The binder covers a largely helical surface of the hydrogenase maturation protease from Pyrodictium sp., where aliphatic and aromatic side chains lie among a few charged ones. It is a 73-residue minibinder that meets this surface with two helices.

Target sequence: MVHDCDSGKTLILGVGNKLRGDDGFGSCFAEALKRCGIRCCNVIVLETMHIYAIDYIKNYNTVIILDVILEDAPPGTILVKEIDPNAVGEMDLVDELKTISAHYFGPHHLIILAHKLGYFNGKAYLLGIVPANLYPHQQIISTALRNAIPKYYDVFRELASKFGCKVPPLTCIIRVFEQVCVI

Starting binder: MKKRELTEEEEEIIEEMKDAMAEEFLELLKEFKKMKKDGDSNPEEKKELRKKILKVLDLYFKLQDLIEESRRR

Co-folded model of the target and the binder:
Amino acid sequence: MVHDCDSGKTLILGVGNKLRGDDGFGSCFAEALKRCGIRCCNVIVLETMHIYAIDYIKNYNTVIILDVILEDAPPGTILVKEIDPNAVGEMDLVDELKTISAHYFGPHHLIILAHKLGYFNGKAYLLGIVPANLYPHQQIISTALRNAIPKYYDVFRELASKFGCKVPPLTCIIRVFEQVCVI
Amino acid sequence: MKKRELTEEEEEIIEEMKDAMAEEFLELLKEFKKMKKDGDSNPEEKKELRKKILKVLDLYFKLQDLIEESRRR
């Protein structure tokens, strides 16, 4: 069963609460990747980011985070950002935790913390998508984000393949996404 | 099971505890940075300090959750 792939070194981390509209997009996409059998990469799906997720990332050289991103741009806009853990000092990290919404600890905070503590020294990327809505107690992915799945897949495939991931076909991703999440 | 809502005084005390935890977290991060910089760092001391940092941050978020849950109820 051992193949010529470095499957233990890249993590796909899908994040989002499926009960809050488009906030579930990242976790839905990651679940589809997992069920469609992405190879040479590991996938973890989280409904909510928490500090002990640091245990998931510490053995990886690369982390690709799938999440919504709050930008002043049309819903479905896709952004790729490399997280620079050296851009934020210790005081700045604490200030962010105190001044950001009291209810939010994000994946970029986790990466920065992990780096400062020496748990993670690899590369981290956020593949973000701008949500149309984040309605509480809603399980429906908006039409805007559903229509963005093919482009999001293309961007993901390009990025993940650079790190050795063998990405399953789009047709499987769309089918499974529609099975595991309400559109 | 119903939980008692926090009084205004209780919320103030918990907010003060949160602030103290954030300050302790910052001080521990500074200590960790200094330990790395000195070059004499004992790996076991670093491991112990990391655990402490995560526990302090965990407590911070638990206090935050407690206030948020009380306000929703």

Every structure and every effect on binding described here is computed rather than measured.

## Trial 1: Gln64

Problem: What does Q64L, in the binder's second helix, do to the starting design?

Solution: Q64L is predicted to be neutral. Gln64 only grazes target Ala102, whereas leucine rests against target Ser101, and binder Glu68 gains contacts with both. These additions bring no clear advantage, so Gln64 stays.

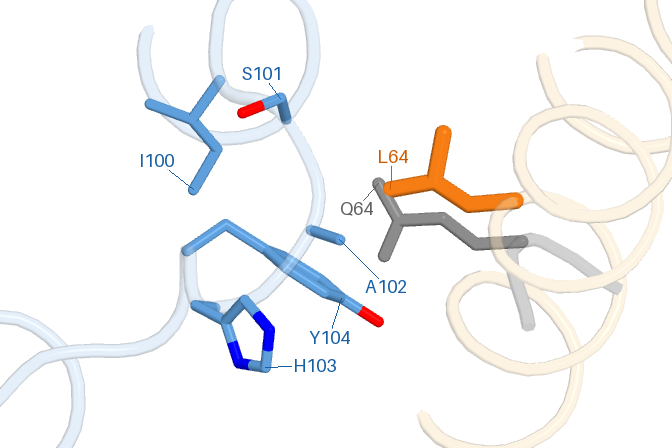
Q64L near target Ser101 and Ala102, with the old side chain gray, the new one orange and target residues blue. Here and below, any dashes link polar atoms that lie close in one sampled model; the discussion ignores those that don't recur across predictions.

## Trial 2: Phe32

Problem: How does F32D, which puts an acid in the first helix, fare?

Solution: With F32D, predicted affinity falls sharply. Phe32 lies against target Leu117, and with aspartate the binder can no longer be placed reliably. A short, charged group is probably a poor partner for leucine. Phe32 stays.

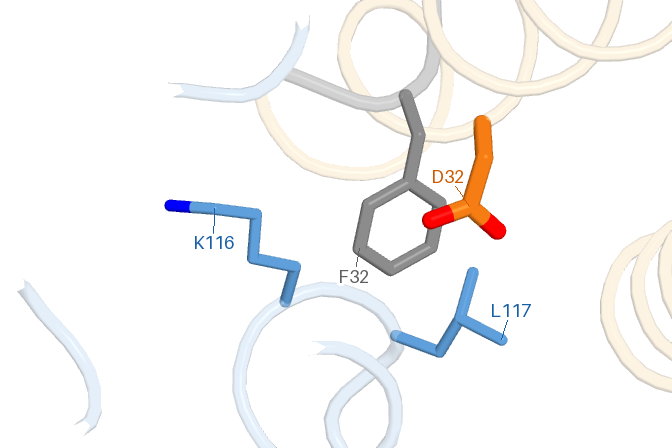
F32D beside target Lys116 and Leu117.

## Trial 3: Lys30

Problem: What follows when K30M removes a charge from the first helix?

Solution: K30M is expected to enhance affinity. Lys30 has no lasting contact with the target, but methionine settles against target Glu90, perhaps covering the carbon stretch of that side chain. The edit is carried forward.

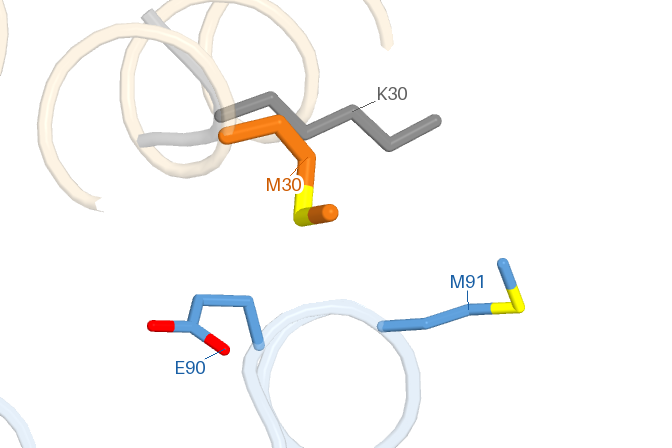
K30M with target Glu90 and Met91.

## Trial 4: Phe32

Problem: How does F32E compare with the best design so far?

Solution: F32E is far inferior by the score and is dropped. The ring touches target Lys116 and Leu117, while glutamate leaves the binding arrangement uncertain. Two acids of different length fare alike, suggesting a need for nonpolar bulk.

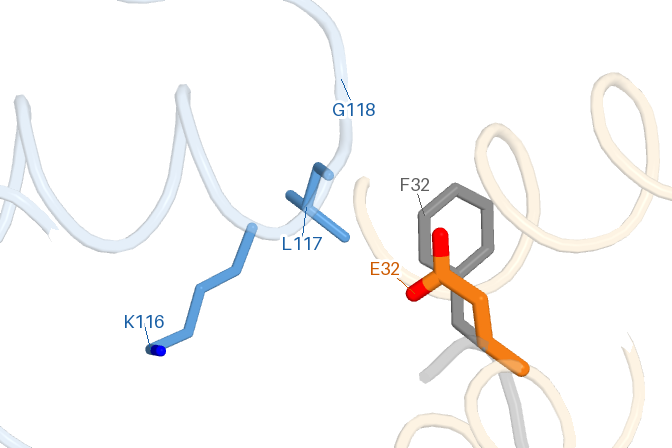
F32E near target Lys116, Leu117 and Gly118.

## Trial 5: Phe25

Problem: What happens when F25N trades a first-helix ring for an amide?

Solution: F25N is predicted to be strongly deleterious. Phe25 spans target Val94, Leu97 and Leu113, whereas asparagine just brushes Val94, and second-helix contacts shift too. The small polar group likely leaves this hydrophobic patch poorly covered, so Phe32 remains.

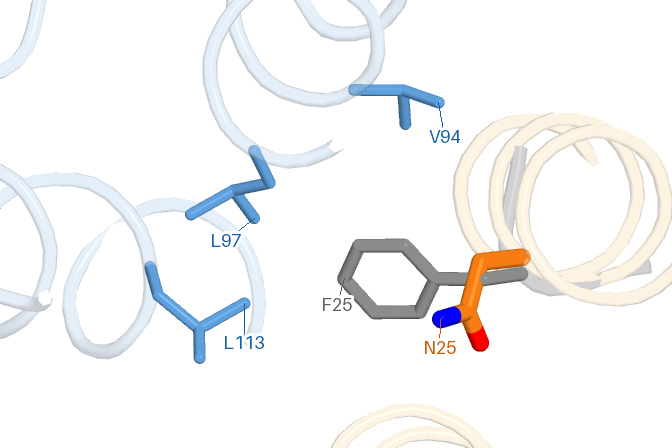
F25N facing target Val94, Leu97 and Leu113.

## Trial 6: Glu68

Problem: Does shortening a second-helix acid with E68D matter?

Solution: E68D leaves predicted affinity about level and is not kept. Either acid only skims target Ser101, so there seems little to change. Binder Phe32 loses its contact with target Lys116 at no evident cost.

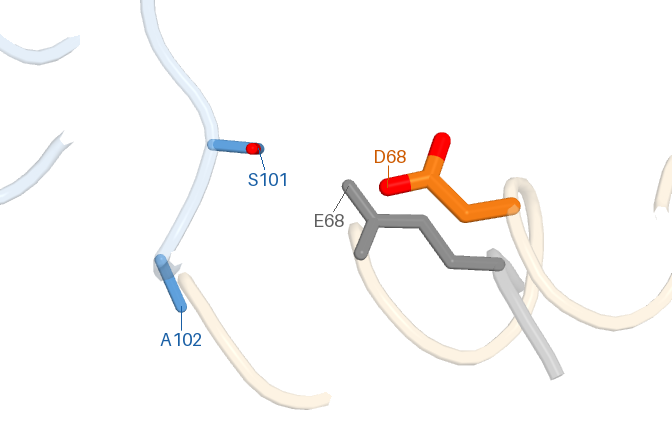
E68D beside target Ser101 and Ala102.

## Trial 7: Leu54

Problem: What is the effect of L54F, an aromatic edit in the second helix?

Solution: L54F is expected to reduce affinity. Both side chains contact target Ile54, Leu117 and Tyr119, but binder Phe32 loses target Lys116 and binder Asp58 loses target Ile51. The larger ring may disturb the surrounding fit. Leucine stays.

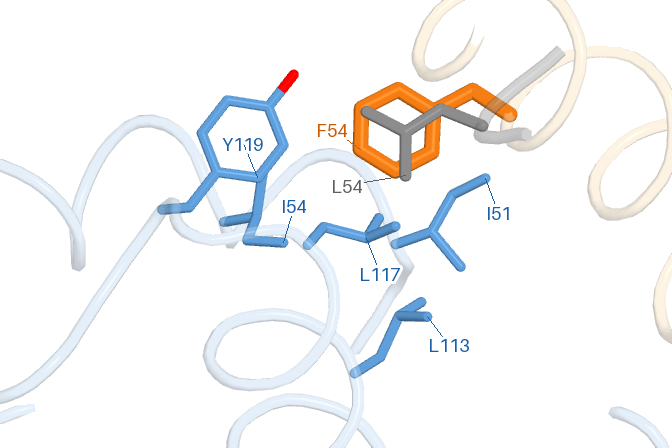
L54F among target Ile54, Leu117 and Tyr119.

## Trial 8: Lys36

Problem: What does K36R, exchanging one base for another in the first helix, change?

Solution: K36R is on a par by the score. Lys36 donates a hydrogen bond to the backbone of target Lys116. Arginine keeps it and also reaches the backbone of target His115, apparently adding little. Lysine is retained.

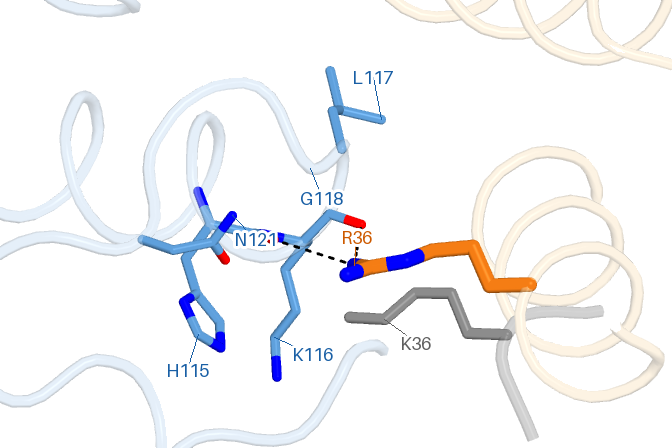
K36R near target His115 and Lys116.

## Trial 9: Lys36

Problem: How does the same position respond to K36F?

Solution: Predicted affinity falls with K36F, which is set aside. Phenylalanine leans on target Gly118 but cannot hydrogen-bond to the backbone of target Lys116. Together with arginine's result, this suggests a preference for a flexible, positively charged donor.

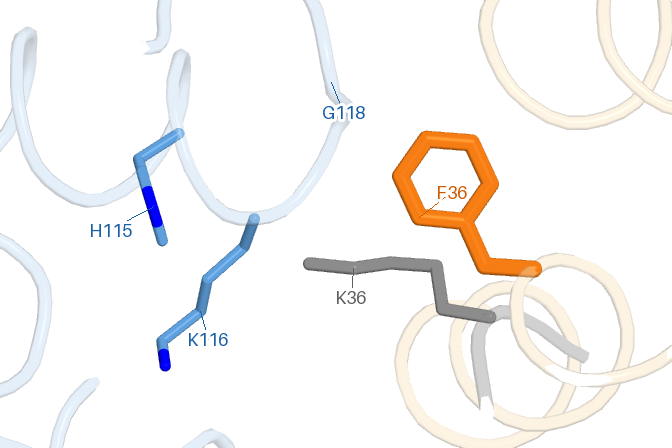
K36F with target Lys116 and Gly118.

## Trial 10: Lys33

Problem: What comes of K33R, one turn earlier in that helix?

Solution: K33R is predicted to be neutral and is not adopted. Both residues lie along target Glu90 and form a salt bridge with it, so either positive group appears to serve.

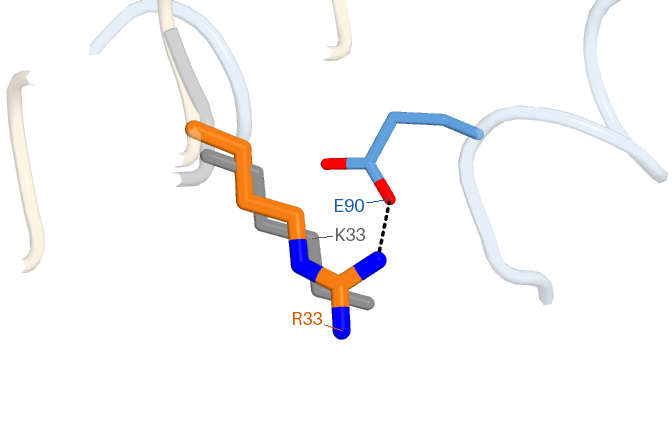
K33R opposite target Glu90.

## Trial 11: Lys47

Problem: What does reversing a second-helix charge with K47E do?

Solution: Predicted affinity rises with K47E. Lys47 has no stable target partner, whereas glutamate lies against target Tyr119 and hydrogen-bonds to it. Carboxylates are good acceptors, and this pairing seems to outweigh binder Leu54's lost contacts with target Ile54 and Tyr119. Glu47 joins Met30 in the best design so far.

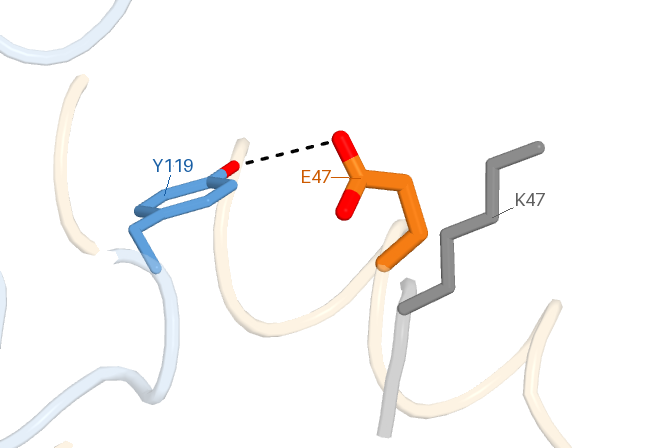
K47E beside target Tyr119.

## Trial 12: Ala22

Problem: How does A22I, which enlarges a first-helix side chain, perform?

Solution: A22I is predicted to be beneficial and is kept. Alanine reaches only target Lys98, while isoleucine also meets target Val94. It plausibly extends the hydrophobic cover next to binder Phe25, although binder Tyr60 loses touch with target Lys98.

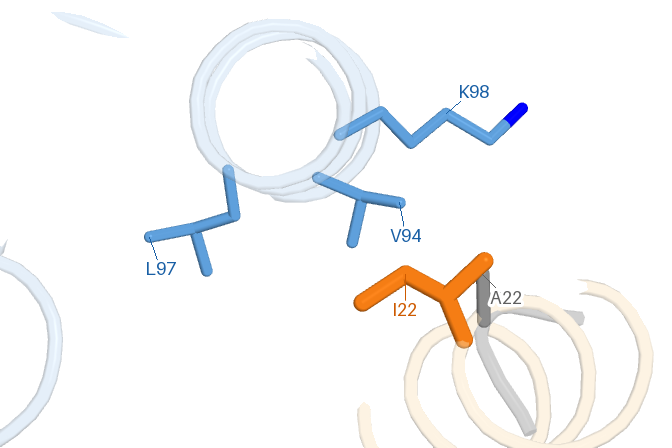
A22I near target Val94, Leu97 and Lys98.

## Trial 13: Leu54

Problem: With binder Ile22, Met30 and Glu47 in place, what does L54Y do?

Solution: L54Y is expected to reduce affinity greatly. Leucine now contacts target Tyr52 and Leu117; tyrosine keeps Tyr52 but exchanges Leu117 for target Ile51 and Ile54. Binder Glu47 also loses its hydrogen bond to target Tyr119, and binder Ile22 loses target Val94. As with phenylalanine, the ring may unsettle the wider interface. Leucine remains.

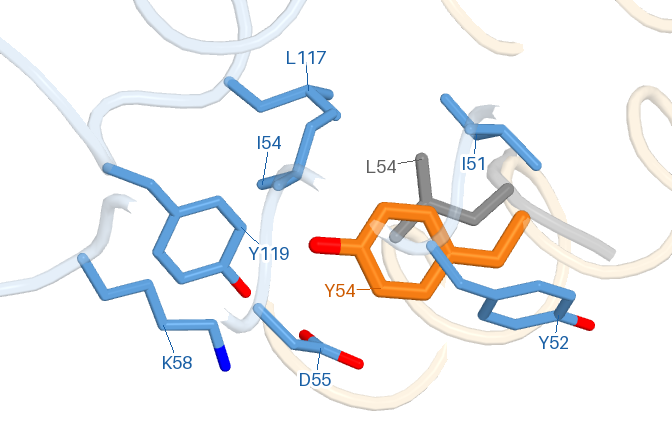
L54Y among target Ile51, Tyr52, Ile54, Leu117 and Tyr119.

## Trial 14: Lys33

Problem: What results when K33Y replaces an amine with a phenol?

Solution: K33Y is much inferior by the score and is discarded. Tyrosine hydrogen-bonds to target Glu90 and touches target Lys116, but the salt bridge is gone. Binder Ile22 and Leu26 also lose target Val94 and Glu90, respectively. Since arginine is tolerated, charge probably matters, though shape may too.

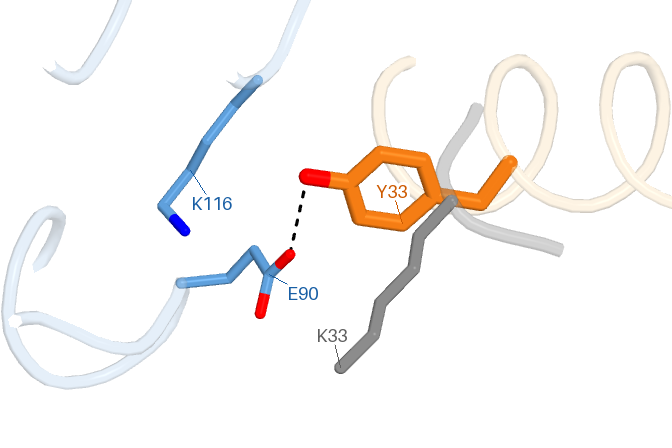
K33Y with target Glu90 and Lys116.

## Trial 15: Glu68

Problem: How does the design respond to E68S, which removes a negative charge?

Solution: Predicted affinity holds steady with E68S. In the best design so far, Glu68 hydrogen-bonds to target Ser101, while serine makes no consistent contact. That bond seems to contribute little. The edit is not carried forward.

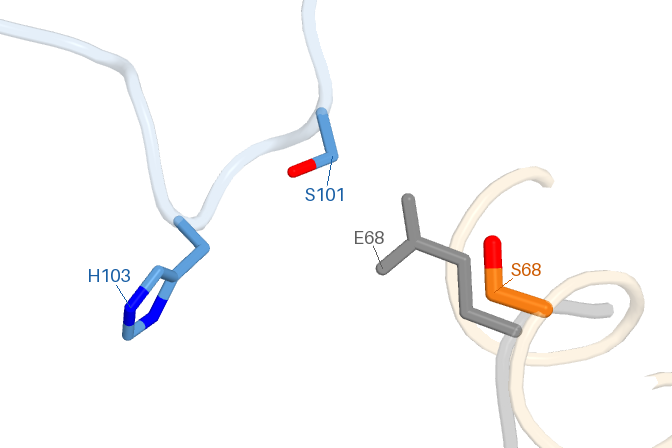
E68S near target Ser101 and His103.

## Trial 16: Asp58

Problem: What happens when D58G removes a second-helix side chain?

Solution: D58G is predicted to be neutral. Aspartate sits against target Tyr52, and glycine scarcely reaches target Ile51 or Tyr52. The acid's packing is presumably worth little, but with no gain, Asp58 stays.

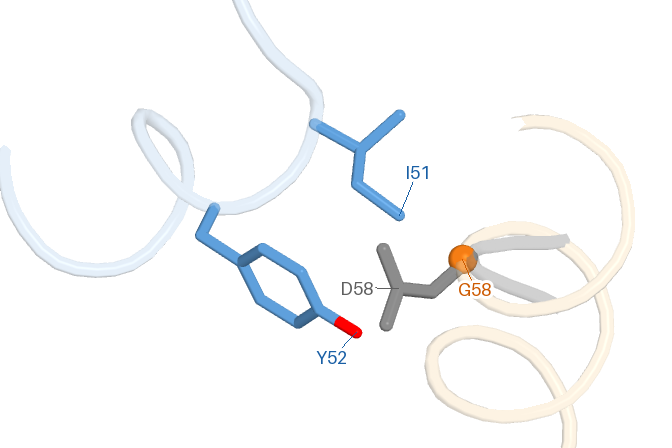
D58G beside target Ile51 and Tyr52.

## Trial 17: Leu54

Problem: What difference does L54I, which moves the side chain's branch point, make?

Solution: L54I is about equal by the score, so leucine is kept. Isoleucine retains target Tyr52 and Leu117 and adds target Ile51 and Ile54. Binder Asp58 gains a hydrogen bond to target Tyr52, while binder Phe61 loses target Ile51. The site appears to accept aliphatic groups of this size more readily than rings.

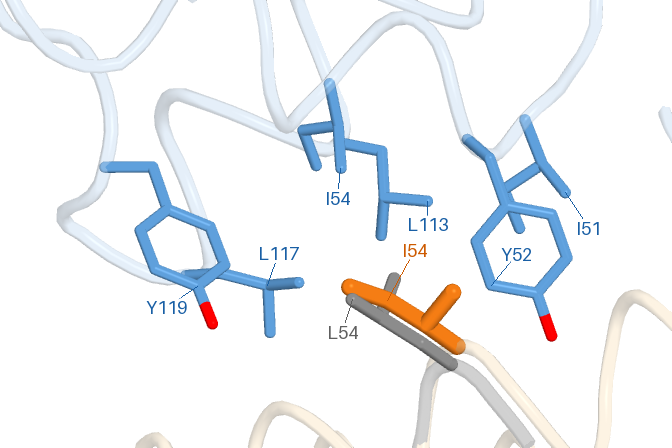
L54I among target Ile51, Tyr52, Ile54 and Leu117.

## What the target asks of a binder

The best design overall carries A22I, K30M and K47E. It is far superior to the start by the score, and its interface is predicted with confidence.

Final binder: MKKRELTEEEEEIIEEMKDAMIEEFLELLMEFKKMKKDGDSNPEEKEELRKKILKVLDLYFKLQDLIEESRRR

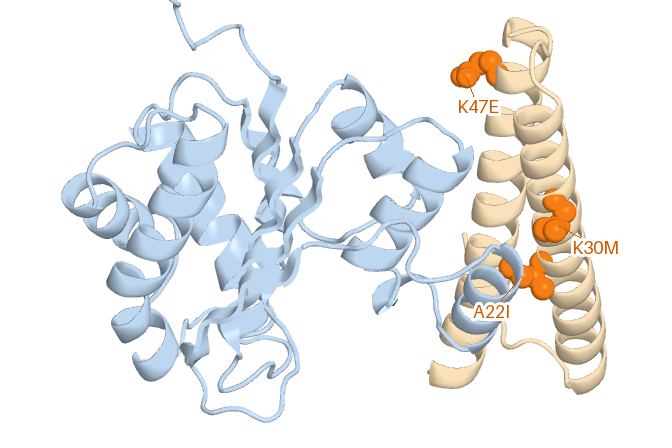
The final complex, with the target pale blue, the binder pale orange and the side chains from A22I, K30M and K47E as orange spheres.

The predictions favor a hydrophobic core, with binder Phe25 over target Val94, Leu97 and Leu113, and binder Phe32 on target Leu117. Binder Ile22 and Met30 extend the packing to target Val94 and Glu90, and binder position 54 suits leucine or isoleucine. Binder Leu26, Leu29, Arg50, Ile53, Leu57 and Phe61 also line the interface, but no trial tests them.

Around this core, the predictions favor specific polar partners: lysine or arginine at binder position 33 for target Glu90, either one at 36 for the backbone of target Lys116, and glutamate at 47 for target Tyr119. Binder positions 58, 64 and 68 are indifferent to the edits tried. The predictions disfavor asparagine at binder position 25, acids at 32, and the aromatic replacements tried at 33, 36 and 54, even where a ring makes new contacts.